# Fitting a helical minibinder to a MoaD/ThiS family protein

A phenylalanine sits in a loop just short of the double-glycine tail of our target, a MoaD/ThiS family protein from Chitinophagaceae. Its ring offers a broad nonpolar surface, in a site that also takes in strands and a polar turn.

Target sequence: MKTSVLFFGQLIEIIGAKQLELEGHTDIQSLITMLHQQYPLLKQSKYVIAINQEVISHNRKLEENSVVAFMPPFSGG

Starting binder, 73 residues: DNAAILKILLAVFIYFLYEIAKLKRAHGEEEGFSPEEERIVEKFKKAKKEGDVEKAREAVEELEELLRRRLAQ

Co-folded model of the target and the binder:
């Protein structure tokens, strides 16, 4: 299962890329866990996640060729 | 695939527009688009209509920079 992950703002510097192509993730939590393991500074960062044209606050299933965006929070919520 | 990426870029763009509108409301500003915001919105709309992922992403990044500048004030 392929997933494209887009990064914005200071998250780009943490990841070292604007976009990653990942495989083997069936939900957002699995993807987050892997990213935190590979990019520990992301674990210490605040961010917002968007999938399927909406910002999410819960775990979500990923579908084939899903696109996910990680963004810094701006308004403090 | 370009269509999926454009969908998520739209979601990110709308999120940034919403955050800018929240800041304007908090500061008692009129919520209409400034000339800079209008230009960025038109750039994104054109890029999305043309399927131009790179230009659509550029417009999203320009809007984020505008949002960041307003937060720094």
């Amino acid at each position: 299962m392929k997933t494209s992950v887009l990064f914005f703002g200071q998250l780009i510097e943490i990841i070292g890329a604007k976009q990653l192509e990942l495989e083997g993730h069936t939900d957002i939590q699995s993807l987050i866990t892997m990213l935190h393991q590979q990019y520990p500074l992301l674990k210490q960062s605040k961010y917002v996640i968007a999938i399927n044209q909406e910002v999410i606050s819960h775990n979500r299933k990923l579908e084939e060729n899903s696109v996910v965006a990680f963004m810094p929070p701006f308004s403090g919520g | 695939d370009n269509a999926a990426i454009l969908k998520i870029l739209l979601a990110v763009f709308i999120y940034f527009l919403y955050e800018i509108a929240k800041l304007k409301r908090a500061h008692g500003e009129e919520e209409g688009f400034s000339p800079e915001e209008e230009r960025i919105v038109e750039k994104f709309k054109k890029a999305k209509k043309e399927g131009d992922v790179e230009k659509a992403r550029e417009a999203v990044e320009e809007l984020e920079e505008l949002l960041r500048r307003r937060l720094a004030q």

The binder meets this site with helices 1 and 3. Each mutant carries substitutions in the binder and is compared with the baseline, the best design so far. All structures and effects on binding here are computational predictions, not measurements.

## 1. F16L

Binder F16, in helix 1, rests against target F74. As a result of F16L, predicted affinity toward the target is lost, and the baseline stands. The mutant has no reliable bound position to inspect, but leucine may be too small to replace the ring's packing surface.

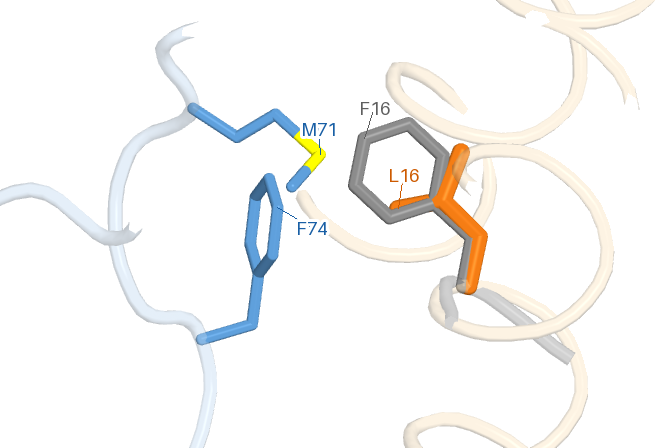
F16L beside target M71 and F74, with the old side chain gray, the new one orange and target residues blue. Only one of the repeated predictions is pictured each time, with dashes for its possible hydrogen bonds; a bond that most other predictions lack is treated as absent in the text.

## 2. A4Y

Binder A4, early in helix 1, only grazes target N65 and V67. For binding to the target, A4Y is predicted to be detrimental, so alanine stays. The modelled placement becomes uncertain; perhaps this end of the helix cannot easily accommodate a bulky ring.

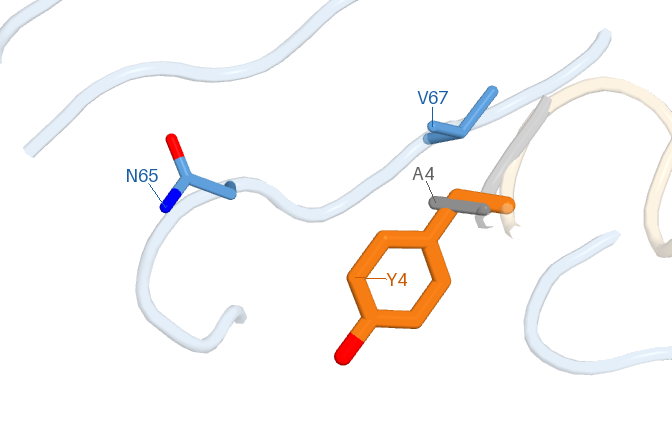
A4Y with target N65 and V67.

## 3. R57H

From helix 3, binder R57 hydrogen-bonds to the backbone of target F7 and K18 and lies against F8 and K18, despite sharing the lysine's positive charge. The computed effect of R57H on binding is negative, and arginine is retained. No dependable complex emerges. Histidine probably lacks the reach to supply those hydrogen bonds, a cost that could outweigh any relief of repulsion.

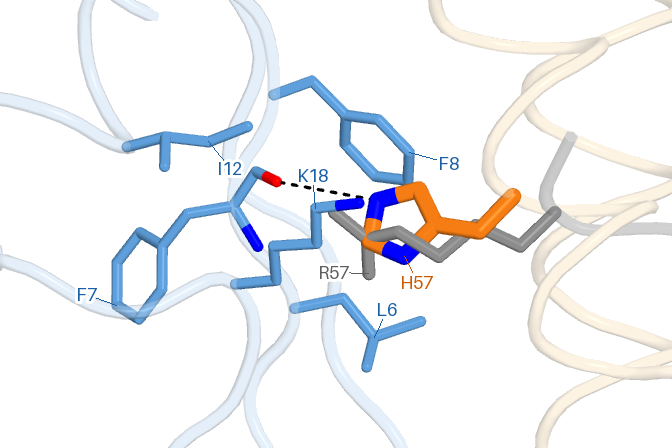
R57H near target F7, F8 and K18.

## 4. I8T

Binder I8, in helix 1, makes nonpolar contact with target I51, V67 and A69. As a result of I8T, predicted affinity is gained, and this mutant becomes the baseline.

Threonine gives up target I51 but keeps V67 and A69, and it hydrogen-bonds to the backbone of N52 and V67. Its own backbone also bonds with that of target N52, while binder L9 gains contact with target L6. The likely advantage is that threonine can pack with its methyl group while its hydroxyl satisfies polar backbone atoms.

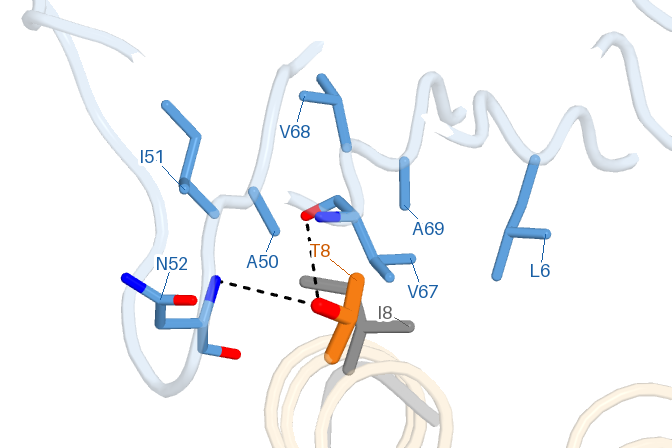
I8T among target I51, N52, V67 and A69.

## 5. I5T

Binder I5, about a helical turn earlier, leans on target V67. For modelled binding, I5T is beneficial, and it joins the baseline. Threonine still touches target V67. Elsewhere, binder T8 picks up target V68, and binder Y15 loses target F74. The helix may settle differently, though these contacts do not clearly explain the gain.

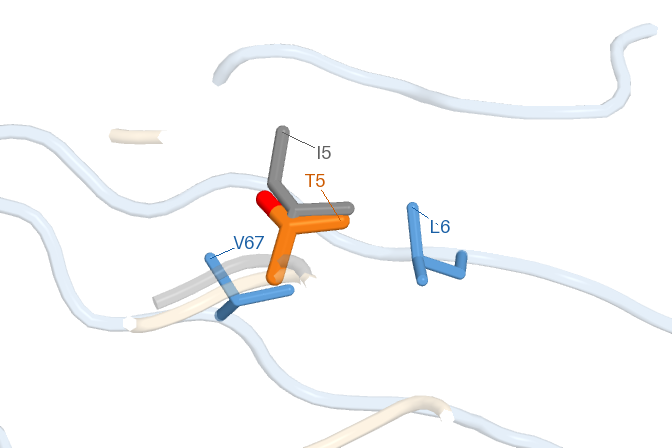
I5T beside target L6 and V67.

## 6. A4H/L9F/E64Q

In helix 1, binder A4 now contacts target V67, and binder L9 meets target L6. In helix 3, binder E64 lies against target F8 and F74 and hydrogen-bonds to the backbone of G9. The predicted effect of A4H/L9F/E64Q on binding is strongly negative, and all three are discarded. The binder cannot be placed with confidence. Crowding by the new rings or altered hydrogen bonding by glutamine could be responsible, but their effects cannot be separated.

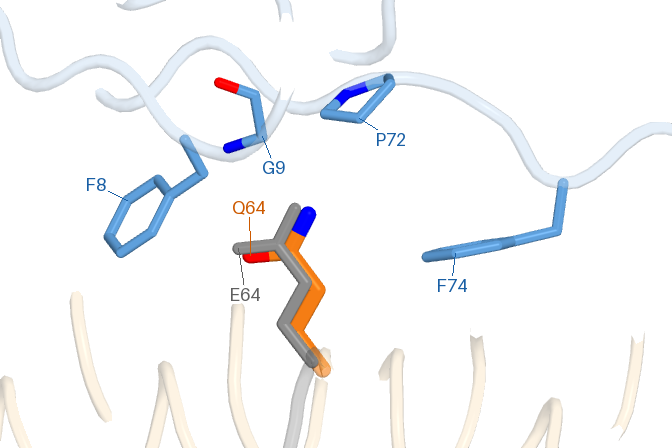
E64Q with target F8, G9, P72 and F74.

## 7. V12F

Binder V12, midway along helix 1, nestles against target F8 and M71. As a result of V12F, much predicted affinity is lost, so valine remains. No trustworthy bound arrangement is found. Phenylalanine suits a nonpolar neighborhood chemically, which suggests that size is the problem.

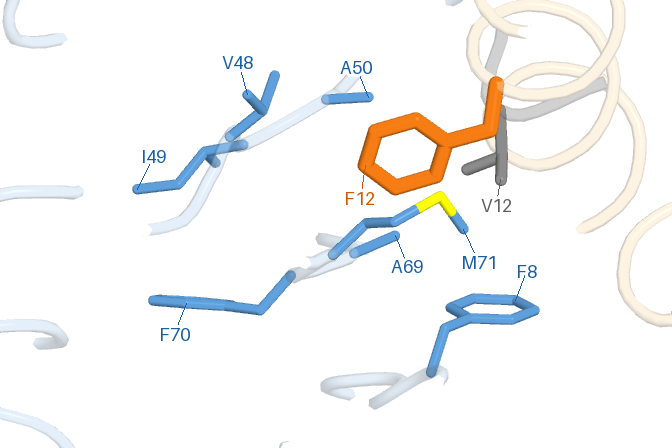
V12F among target F8, V48, A50, A69 and M71.

## 8. V60A/E61D

In helix 3, binder V60 touches target F8, and binder E61 forms a salt bridge with target K18. For binding, V60A/E61D is computed to be beneficial, and both substitutions are carried forward.

The shorter side chains only brush target F8. The salt bridge is absent here, as is the bond between the backbones of binder T8 and target N52. However, binder Y15 regains target F74, and binder F16 reaches target F8. Trimming helix 3 may let the helix 1 rings settle better, though neither substitution can be credited alone.

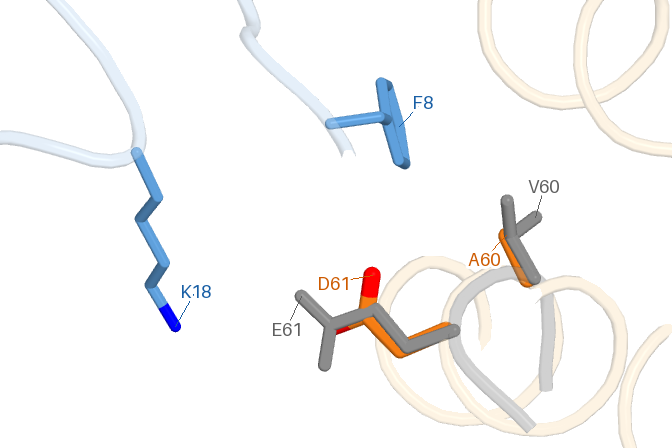
V60A and E61D beside target F8 and K18.

## 9. D1S/K7R/K49R

Binder D1, at the N-terminus, skims target N65 and V67, while binder K7 in helix 1 rests on target Q53. Binder K49, in helix 2, has no lasting target contact. The expected effect of D1S/K7R/K49R on binding is positive, making this the baseline.

Binder R7 keeps the packing, hydrogen-bonds to target N52 and forms a backbone-to-backbone bond with target Q53. Contacts at the other two positions are unchanged. Arginine's hydrogen-bond donors plausibly suit this polar turn, but K7R is not tested alone.

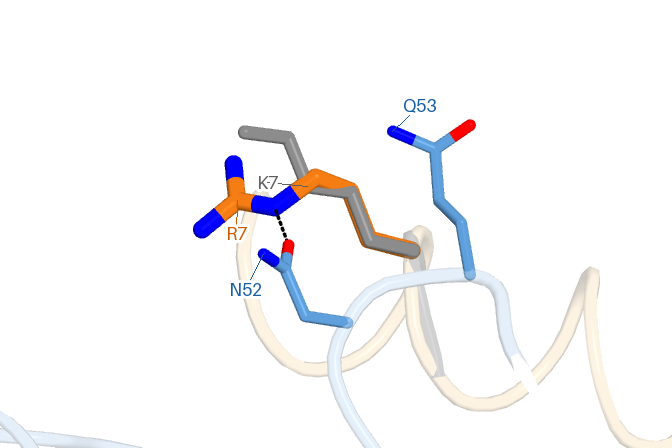
K7R with target N52 and Q53.

## 10. E65D

Binder E65, in helix 3, does not consistently touch the target. As a result of E65D, predicted affinity is neither appreciably gained nor lost, and the baseline keeps glutamate. Aspartate also stays out of contact and preserves the charge, so the interface probably senses little difference.

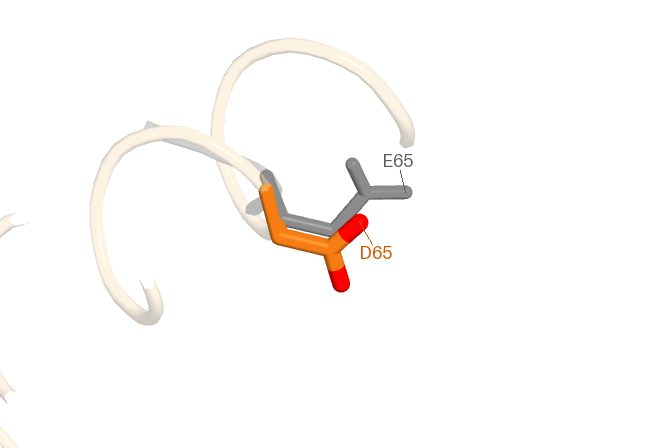
E65D, with no target residue near enough to draw.

## 11. A3E

Binder A3, near the start of helix 1, has no regular partner on the target. For predicted binding, A3E is essentially neutral, and it is not adopted. Glutamate finds no partner either, presumably leaving its added charge in solvent.

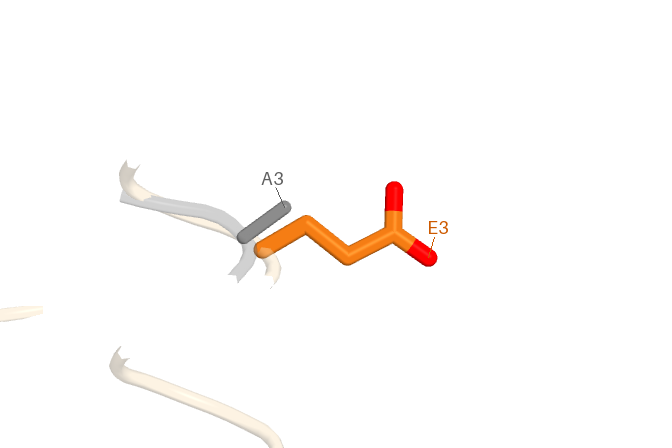
A3E, without any target residue in drawing range.

## 12. T8Y/E64Y

Binder T8 hydrogen-bonds to the backbone of target N52 and V67 and sits against V67, V68 and A69. Binder E64 contacts target F8 and F74 and bonds to the G9 backbone. The modelled effect of T8Y/E64Y on binding is sharply negative, leaving the baseline unchanged. No convincing complex is obtained. Tyrosine offers a hydroxyl, but at the far end of a rigid ring, probably misplaced for the original bonds. Either substitution could account for the loss.

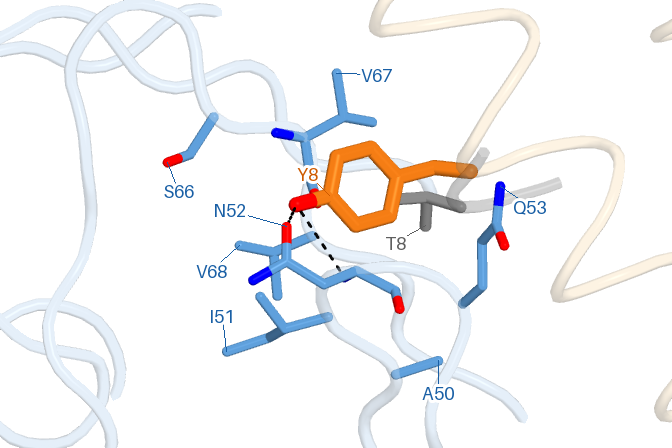
T8Y among target I51, N52, V67 and V68.

## 13. A4M/R7L/R57L

Binder A4 touches target V67, binder R7 engages target N52 and Q53, and binder R57 combines backbone bonds to target F7 and K18 with packing against F8 and K18. As a result of A4M/R7L/R57L, computed affinity is lost, and the mutant is set aside.

Methionine contacts target N65 instead. Both leucines preserve the arginines' packing, and the backbone bond with target Q53 survives, but the hydrogen bonds to target N52, F7 and K18 disappear. Their loss is a likely cause, consistent with R57H, although methionine may also contribute.

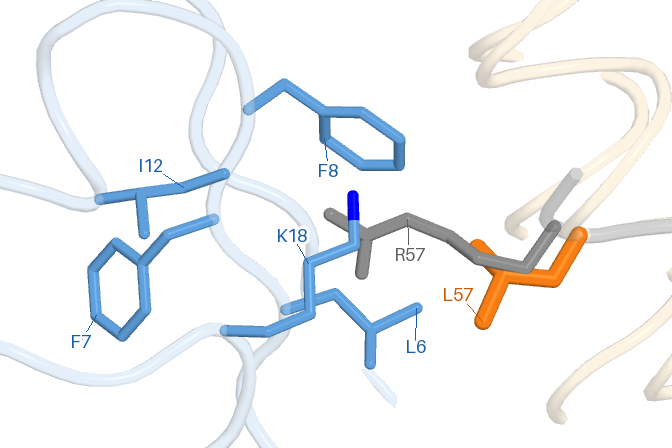
R57L near target F7, F8 and K18.

## 14. V12Y

Binder V12 still sits against target F8 and M71. For binding to the target, V12Y is predicted to be highly detrimental, and valine is kept. As with phenylalanine, the bound position is unresolved. Both rings are tested without other substitutions, strengthening the inference that space here is tight.

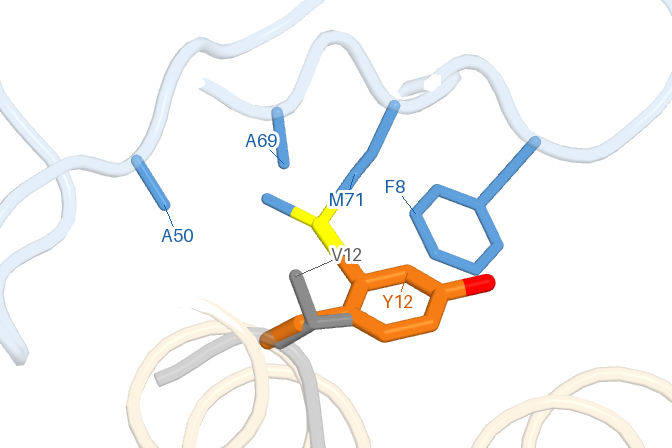
V12Y with target F8, A50, A69 and M71.

## 15. A11L/L67E

Binder A11, in helix 1, adjoins target Q53 and E54, while binder L67, in helix 3, lies against target F74. The expected effect of A11L/L67E on binding is strongly negative, so neither is kept.

The new leucine additionally reaches target A50 and V55, glutamate still touches target F74, and binder E64 gains packing with target G9. Yet binder A4 and T5 lose target V67, and binder R7 loses its bond to target N52. Leucine may pry the start of helix 1 away, while a negative charge against an aromatic ring may carry its own cost.

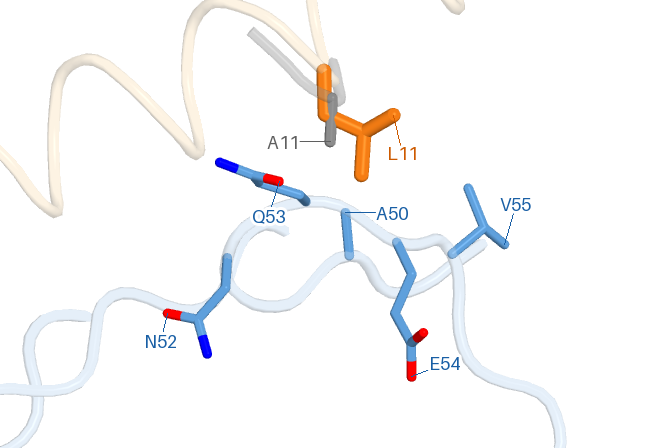
A11L among target A50, Q53, E54 and V55.

## 16. T5W/R7Y/A11H

Along helix 1, binder T5 meets target V67, binder R7 bonds with target N52 and Q53, and binder A11 touches target Q53 and E54. As a result of T5W/R7Y/A11H, a great deal of predicted affinity is lost, and the baseline holds.

Tryptophan spreads across target S4, L6, Q19 and V67. Tyrosine touches target N52 and hydrogen-bonds to Q53, while histidine adds target A50 and a bond to the Q53 backbone. Meanwhile, binder A4, T8 and Y15 lose packing with target V67, V68 and V48, respectively. Together, the rings seem to make local contacts at the expense of the whole helix's fit.

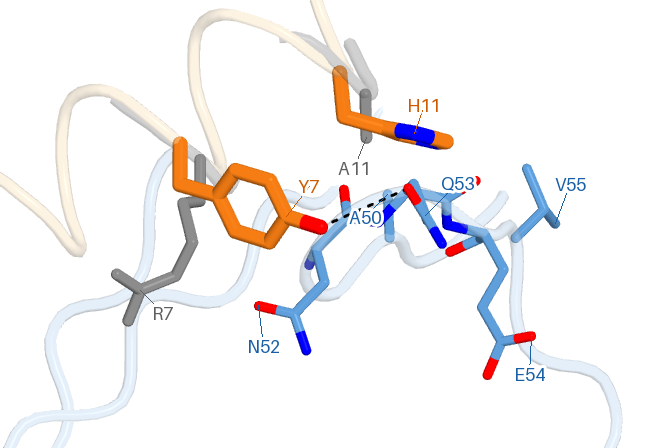
A11H and R7Y beside target A50, N52, Q53 and E54.

## What this target wants from a binder

The best design is mutant 9, which carries D1S/I5T/K7R/I8T/K49R/V60A/E61D. Its interface is confidently modelled, and its predicted binding is far better than the starting design's.

Final sequence: SNAATLRTLLAVFIYFLYEIAKLKRAHGEEEGFSPEEERIVEKFKKAKREGDVEKAREAADELEELLRRRLAQ

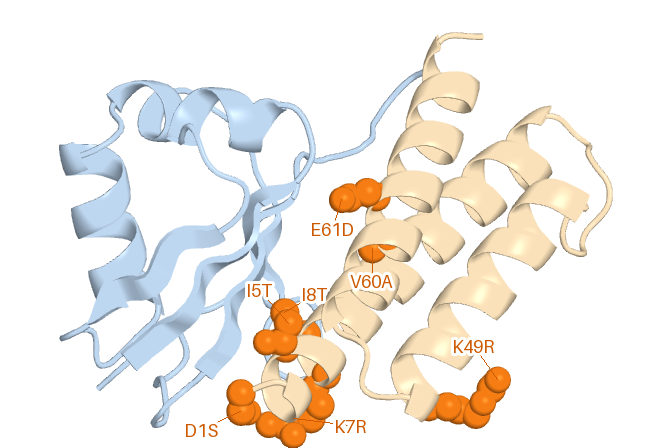
The final complex, with the target pale blue, the binder pale orange and side chains that differ from the start as orange spheres.

The predictions favor largely nonpolar cover for target F8, M71 and F74. Binder V12, Y15 and F16 supply it from helix 1, with L67 and L71 meeting target F74 from helix 3. Compact valine is preferred to aromatic rings at binder position 12, and phenylalanine to leucine at 16.

Around that core, they favor side chains that hydrogen-bond to the target's backbone, notably threonine at binder position 8 and arginine at 57. Binder E64 plays a similar role, though it is never varied alone. Threonine is also preferred at binder position 5. Arginine at 7, facing target N52 and Q53, is supported only in combination, as are binder A60 and D61; the latter forms a salt bridge with target K18 in the final model.

The predictions argue against large rings at binder positions 4 and 12. More tentatively, because these substitutions come in groups, they disfavor bulk at 5, 8 and 11 and negative charge at 67. Overall, they favor small side chains where helix 1 lies closest to the target, flanked by aromatic packing and well-placed hydrogen bonds.